Designing a minibinder for a DUF411 domain-containing protein

The site on this DUF411 domain-containing protein from Microbulbifer poses a mixed chemical problem. Oily side chains and exposed backbone lie beside a patch of positive charge, so a binder must cover nonpolar surface without leaving polar groups buried and unpaired. All structures and outcomes here are computed predictions, and none comes from an experiment.

Target sequence: MVVYKHPLCFCCKKWIRYLEEKGLDVQPISRMDMRGVKGHWHLPPGMTSCHTAVWRQQYVFEGHVPARYIRRFLLDPPPGALGLAVPGMPVGSPGMYDGKTFEPYTIYLLLRDGDYRYYTRVEAPE

Starting binder, 92 residues: DEALAEAYKSEKMYFANLKSYAEFAKGNPADREEAREAAALYLAHAKYMTPSLRRFLDAIERGDDAEELLKDPEFRKAARKEYRALMKKLRQ

Predicted structure:
């Protein structure tokens, strides 16, 4: 899975490490300008985060998506799905959790038509 | 600097990234080298950057404790002002 990130993004590097620990193979690619990548995949402005992960040129995982939901999505992708998004960098999401503070956050389903829907809510750290 | 600010759509996320950056710069030898290389690359190739980001990256490249800058209220005040001005410009 290819992970596009800004060269100065070290929150993204924490998430990449988390995925590697979970057994996912990731290839980081640094871009000084992330707008081209997000535009190519037609990511809604409200659904963007610090990095964009692309699985086999087919699906997008935007932001700090938990590995268990990446795997669940890939096992049975909903019809018309582009991928999953966690907008922003919620405290307690993978790569952001310090073992103390957790903010519940929503994972959104991205659709290929540019729309998005509720996918699930994460209410506890992994 | 514009691209970094645009990748982070909030002040909170921007500073959380700088904190993570400073932590990597104090980590194992490979992480420290990557942190310094990223700073050197950005300092050499960015067309412009905010004064606070320049101070932060200079500290990383020198091997100084950049986390101490993030604790300085005057540094944070200046960096917040610079970030807000940059985001206002990007929305135009």
């Amino acid at each position: 899975m290819v992970v596009y990130k800004h060269p100065l993004c070290f929150c993204c590097k924490k998430w990449i490490r988390y995925l590697e620990e979970k057994g996912l193979d990731v290839q980081p690619i640094s871009r000084m300008d992330m707008r081209g990548v997000k535009g190519h995949w037609h990511l809604p402005p409200g659904m963007t985060s610090c990095h964009t992960a692309v699985w086999r040129q087919q699906y997008v995982f935007e932001g700090h998506v938990p590995a268990r939901y990446i795997r669940r999505f890939l096992l049975d992708p909903p019809p018309g799905a582009l991928g999953l998004a966690v907008p922003g960098m919620p405290v307690g999401s993978p790569g952001m959790y310090d073992g103390k503070t957790f903010e519940p956050y929503t994972i959104y389903l991205l659709l290929r038509d540019g729309d998005y829907r509720y996918y699930t809510r994460v209410e506890a750290p992994e | 600097d514009e691209a970094l600010a645009e990748a982070y759509k909030s002040e909170k996320m921007y500073f959380a990234n700088l904190k993570s950056y400073a932590e990597f710069a104090k980590g194992n030898p490979a992480d420290r080298e990557e942190a310094r290389e990223a700073a050197a690359l950005y300092l050499a190739h960015a067309k412009y950057m905010t004064p606070s980001l320049r101070r932060f990256l200079d500290a990383i490249e020198r091997g100084d404790d950049a986390e101490e800058l993030l604790k300085d209220p005057e540094f944070r005040k200046a960096a917040r002002k610079e970030y807000r001005a940059l985001m206002k410009k990007l929305r135009q």

Replacements are always in the binder, and the residues they touch belong to the target. Each design is built on the best one so far, called the reference, and compared with it. The starting binder is the first reference.

1. In the binder's second helix, Glu34 lies against target Phe10 and forms a salt bridge with Lys13, while Ala35 grazes Phe10. Is Glu34→Asp/Ala35→Lys worth making? Result: Probably not; binding is predicted to fall sharply. No reliable bound arrangement emerges. Aspartate may be too short to reach Lys13, and the new lysine may be repelled by the positive patch.

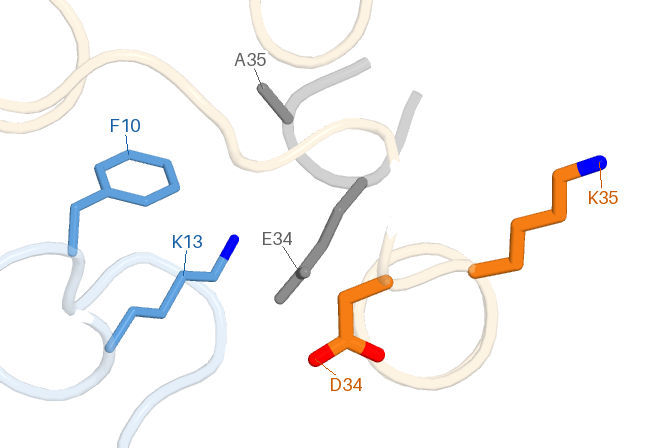
Glu34→Asp/Ala35→Lys near target Phe10 and Lys13, with old side chains gray, new ones orange and target residues blue. In every panel, a dashed line is a polar contact in that particular model; a bond that most other predictions lack is treated as absent in the text.

2. In the first helix, Tyr21 rests on target Leu8 and Phe10, and Phe24 on Phe10, Lys13 and Lys14. Does Tyr21→Met/Phe24→Tyr improve binding, or is it a liability? Result: It is a predicted liability. Met21 keeps both partners, and Tyr24 trades Lys14 for Arg17. The binder's opening loop gains contacts with target Asp33, Arg35 and Lys38 but loses those with His6, Leu8 and Cys50. That exchange may be a poor one, or flexible methionine may fit less snugly than a ring.

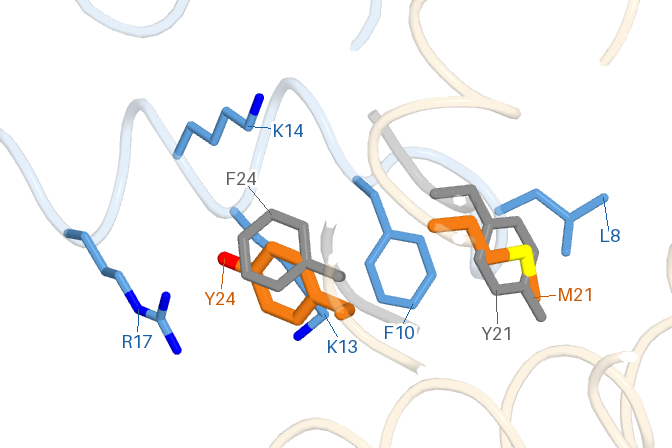
Tyr21→Met/Phe24→Tyr with target Leu8, Phe10, Lys13, Lys14 and Arg17.

3. Binder Tyr21 shares target Phe10 with Ala38 of the second helix. Is the Tyr21→Phe/Ala38→Thr design going to bind worse? Result: Yes, far worse in the prediction. Both new residues keep the old contacts, and only binder Phe24's contact with Lys14 disappears, which hardly explains so large a drop. The tyrosine hydroxyl may matter, or branched threonine may crowd a space suited to alanine.

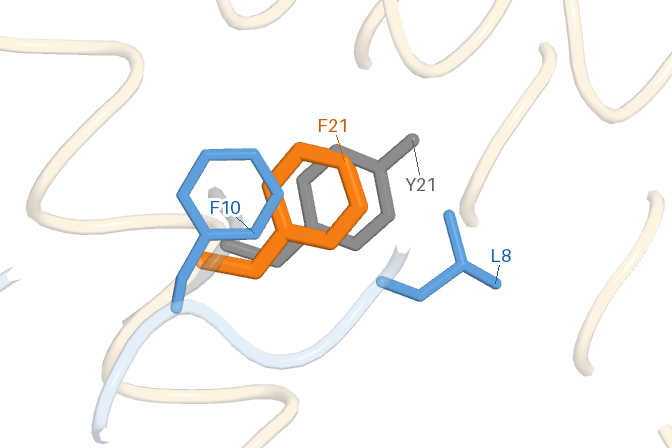
Tyr21→Phe beside target Leu8 and Phe10.

4. Lys12, in the binder's first helix, forms a salt bridge with target Glu103, and Tyr21 covers Leu8 and Phe10. How should Lys12→Gln/Tyr21→Pro compare with the reference? Result: Binding is likely to be severely impaired. The model cannot place the binder with confidence. Glutamine removes the charge, and proline, which lacks a backbone NH, probably disturbs the helix.

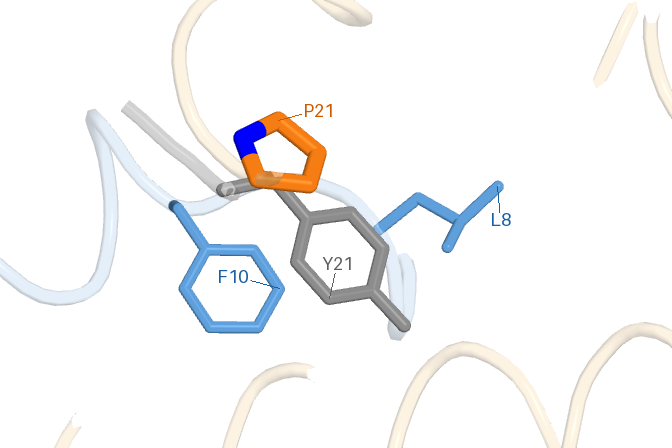
Tyr21→Pro beside target Leu8 and Phe10.

5. Is Lys12→Leu/Tyr21→Ile, at the same Glu103 salt bridge and Leu8–Phe10 surface, worthwhile? Result: Probably not; weaker binding is predicted. Ile21 still touches both partners and binder Ala35 settles against Phe10, but Leu12 makes no lasting contact. An aliphatic residue can evidently preserve the pose at position 21, and the cost could come from the missing ring, the missing salt bridge or both.

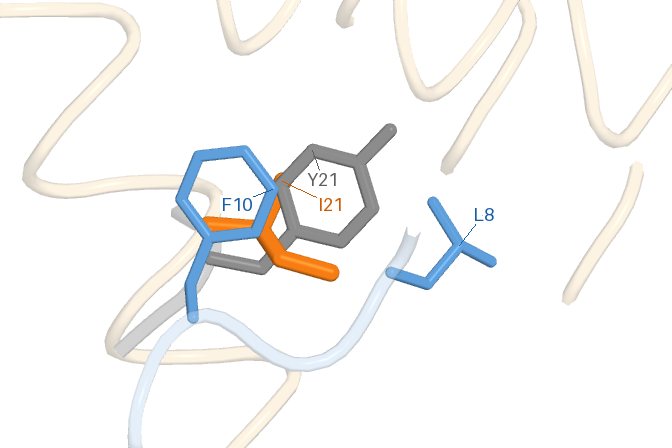
Tyr21→Ile beside target Leu8 and Phe10.

6. Leu4, in the binder's opening loop, leans on target His6 and Leu8. Asn17, in the first helix, hydrogen-bonds to the backbone of Leu8, Phe10 and Cys11. Does Leu4→Arg/Asn17→Gly help or hurt? Result: It is predicted to hurt badly. Arg4 finds no stable partner, and Gly17 only brushes Met89. The binder shifts, picking up contacts with Gly46, Ser49 and Arg35 while losing others, including the Glu103 salt bridge. Asparagine's amide plausibly holds the binder in register, although Leu4 changes too.

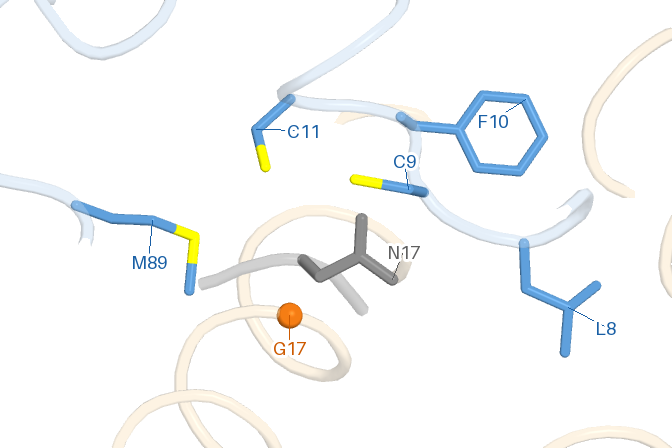
Asn17→Gly with target Leu8, Cys9, Phe10, Cys11 and Met89.

7. Binder Phe24 lies across target Phe10, Lys13 and Lys14, and Asp31, in the second helix, pairs with Arg17. Will Phe24→Ala/Asp31→Ile bind worse? Result: Yes, much worse by the calculation. No dependable complex is found, probably because both a broad packing surface and a complementary charge are gone.

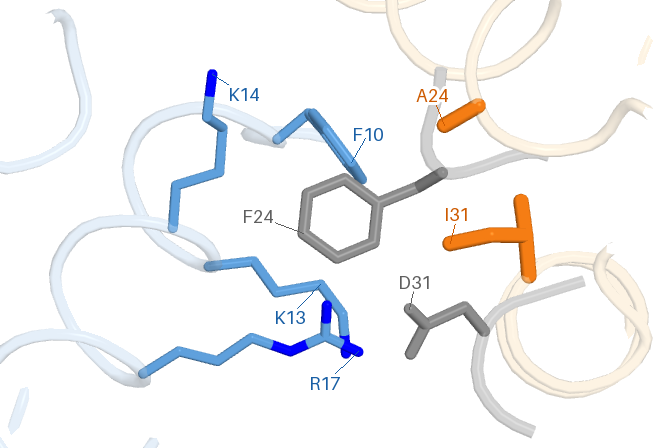
Phe24→Ala/Asp31→Ile with target Phe10, Lys13, Lys14 and Arg17.

8. Tyr42, in the binder's second helix, sits against target His6, Leu8 and Met32. What is expected of Tyr42→Glu? Result: Binding is likely to be far weaker than the reference's. The binder's position becomes uncertain. Glutamate probably fails here because it offers less surface and puts a water-loving charge against a largely nonpolar patch.

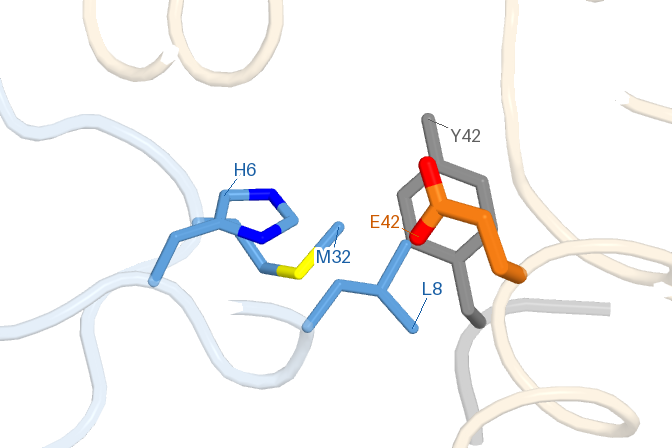
Tyr42→Glu with target His6, Leu8 and Met32.

9. The ring of binder Phe24 contacts target Phe10 and the two nearby lysines. Is Phe24→Ile worth trying? Result: Probably not; a steep loss of binding is predicted. No convincing docking remains. Isoleucine is hydrophobic, but it branches close to the backbone and may be unable to span the same surface.

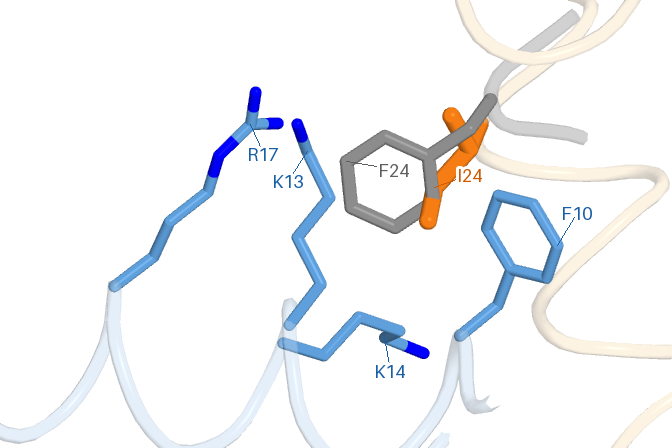
Phe24→Ile with target Phe10, Lys13, Lys14 and Arg17.

10. Binder Tyr21 meets target Leu8 and Phe10 from within a helix. Is Tyr21→Pro alone a gain or a liability? Result: It is a major predicted liability. The model settles on no trustworthy pose. Proline is thus sufficient to account for the outcome of design 4, presumably by distorting the helix as well as removing the ring.

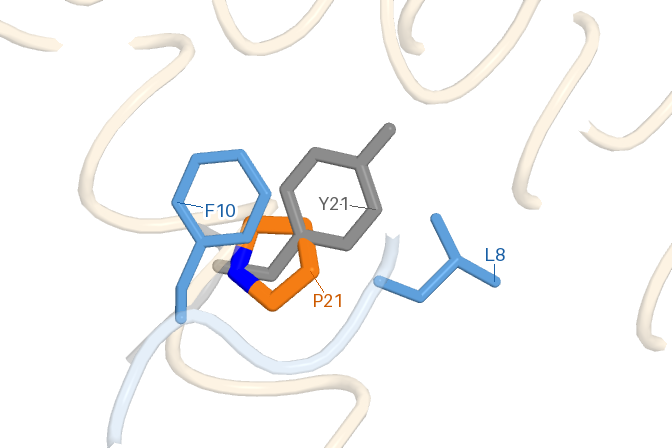
Tyr21→Pro, on its own, beside target Leu8 and Phe10.

11. Will Phe24→Leu, at the contact with target Phe10, Lys13 and Lys14, bind worse? Result: Yes, the predicted loss is large. The bound arrangement is again unresolved. Leucine suits helices and branches farther out than isoleucine, so the shared problem seems to be the absence of a flat aromatic face.

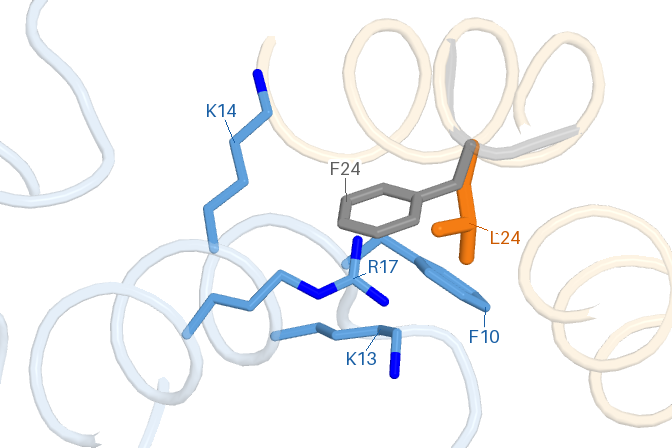
Phe24→Leu laid onto the reference's pose, with target Phe10, Lys13, Lys14 and Arg17.

12. Binder Glu23, in the first helix, pairs with target Lys14, while Glu34 pairs with Lys13 and touches Phe10. How should Glu23→Asp/Glu34→Thr fare against the reference? Result: Binding is likely to be greatly impaired. The complex cannot be modelled reliably. One acid is shortened and the other removed, so both salt bridges may suffer.

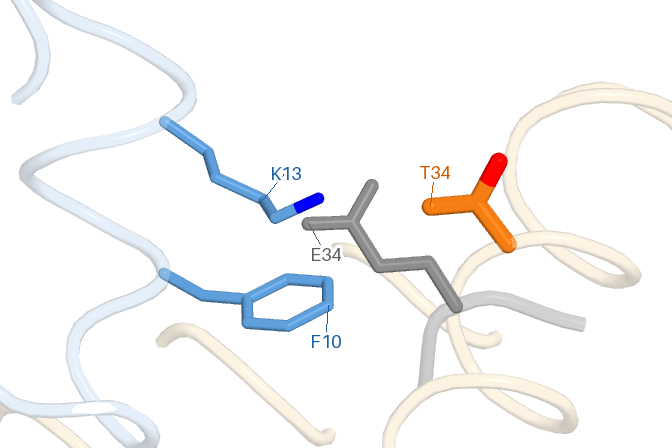
Glu34→Thr near target Phe10 and Lys13.

13. Binder Leu4 touches target His6 and Leu8, and Ala38 sits against Phe10. Is Leu4→Val/Ala38→Ile worth it? Result: Probably not; binding is predicted to drop heavily. No clear binding geometry appears. Valine has less reach, and isoleucine may crowd Phe10. As in design 3, a larger residue at 38 accompanies a large loss, but neither design isolates it.

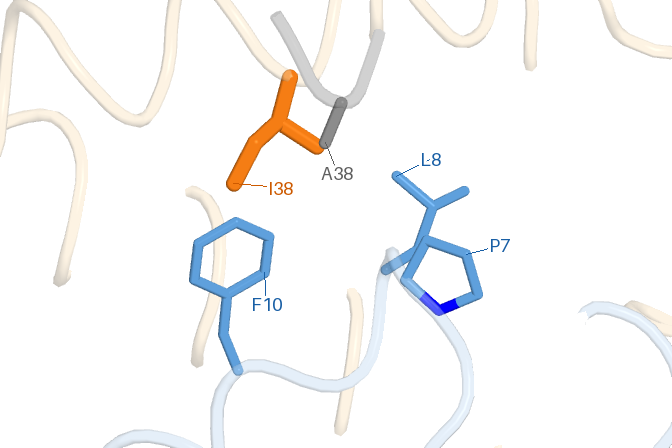
Ala38→Ile with target Pro7, Leu8 and Phe10.

14. Binder Asn17 bonds to the target backbone around Phe10, and Phe24 packs against that residue's side chain. Does Asn17→Ala/Phe24→Gln improve binding or harm it? Result: Serious harm is predicted. The binder has no well-defined placement. Alanine cannot make the side-chain hydrogen bonds, and glutamine has no ring, so either could be responsible.

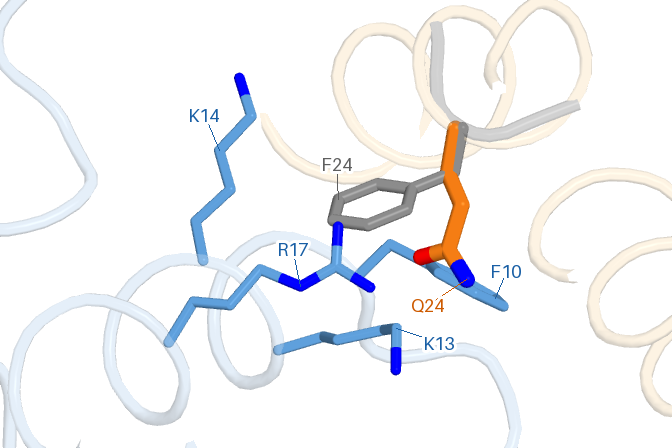
Phe24→Gln laid onto the reference's pose, with target Phe10, Lys13, Lys14 and Arg17.

15. Met13, in the binder's first helix, lies on the target loop at Gly88 and Met89. Is Met13→Asn going to bind worse? Result: No, it is predicted to bind better, and it becomes the reference. Asn13 keeps only Met89, and binder Tyr8 loses Cys50. Elsewhere, binder Glu2 and Asp31 gain salt bridges with Arg35 and Lys13, and Ala38 reaches Pro7. The benefit may come from this slight reseating, since asparagine itself adds no contact.

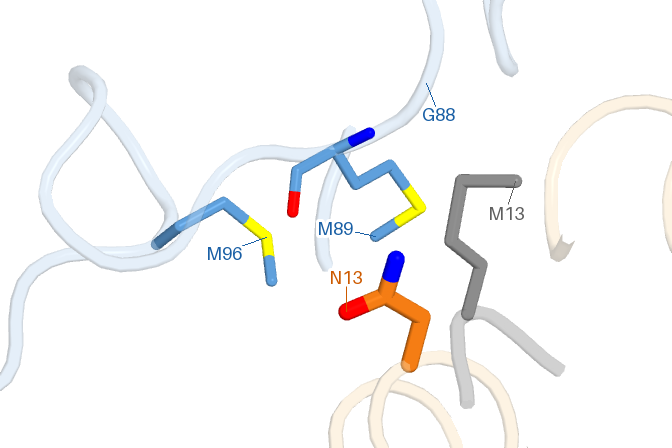
Met13→Asn with target Gly88, Met89 and Met96.

16. In the binder's opening loop, Ala7 touches target Cys50, while Lys9 has no consistent partner. What is the expected outcome of Ala7→Leu/Lys9→His? Result: Binding is likely improved, and this design, still carrying Asn13, becomes the reference. Leu7 packs against His6 and Met34. His9 hydrogen-bonds to the backbone of Thr48 and rests on Gly88. Added nonpolar contact and a new polar anchor could both contribute.

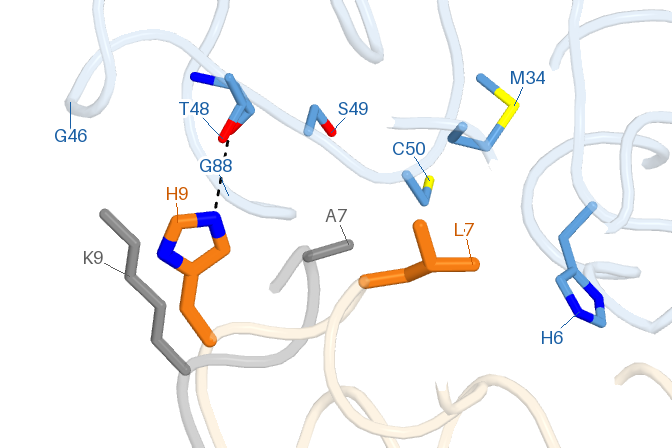
Ala7→Leu/Lys9→His with target His6, Met34, Thr48, Cys50 and Gly88.

17. Binder Asn13 touches target Met89, and His45, in the second helix, just skims Met32. Is Asn13→Met/His45→Lys worth making? Result: Probably, yes. A gain in binding is predicted, and the design becomes the reference. Both positions keep the same contacts, while binder His9 additionally reaches Pro87. These contacts do little to explain the gain. Methionine may suit the remodelled loop, or Lys45 may carry the benefit.

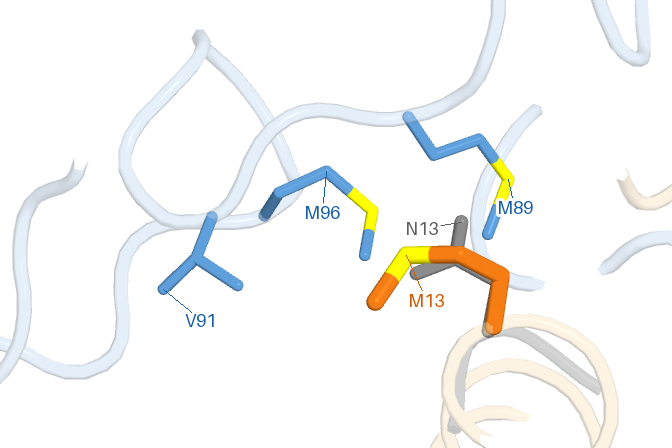
Asn13→Met with target Met89, Val91 and Met96.

Design 17 is the best overall and is predicted to bind far better than the start, with a confidently modelled interface. Because position 13 returns to methionine, its net replacements are Ala7→Leu/Lys9→His/His45→Lys.

Final binder: DEALAELYHSEKMYFANLKSYAEFAKGNPADREEAREAAALYLAKAKYMTPSLRRFLDAIERGDDAEELLKDPEFRKAARKEYRALMKKLRQ

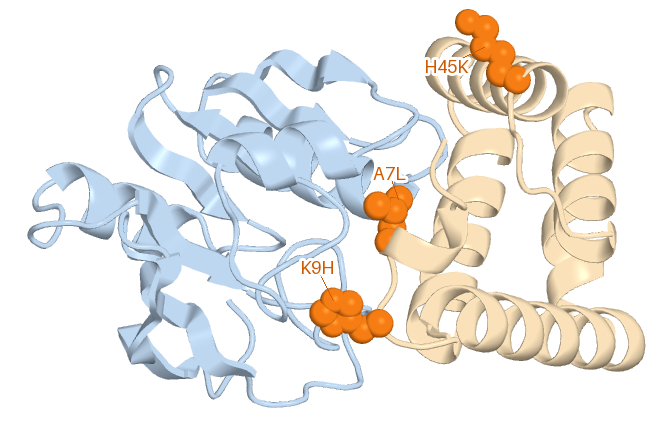
The final complex, with the target pale blue, the binder pale orange and side chains that differ from the start shown as orange spheres.

The predictions favor a binder that surrounds target Leu8 and Phe10 with well-fitted side chains: phenylalanine at 24, tyrosines at 21 and 42, leucine at 4 and a small alanine at 38. They also favor Asn17 bonding to the target backbone, acids at 23, 31 and 34 facing Lys14, Arg17 and Lys13, and Lys12 facing Glu103. In the opening loop, the favored pair is nonpolar Leu7 and hydrogen-bonding His9, while position 13 accepts methionine or asparagine depending on context. Many of these preferences rest on paired replacements and remain tentative. The clearest things to avoid, each predicted to be very costly on its own, are isoleucine or leucine at 24, proline at 21 and glutamate at 42.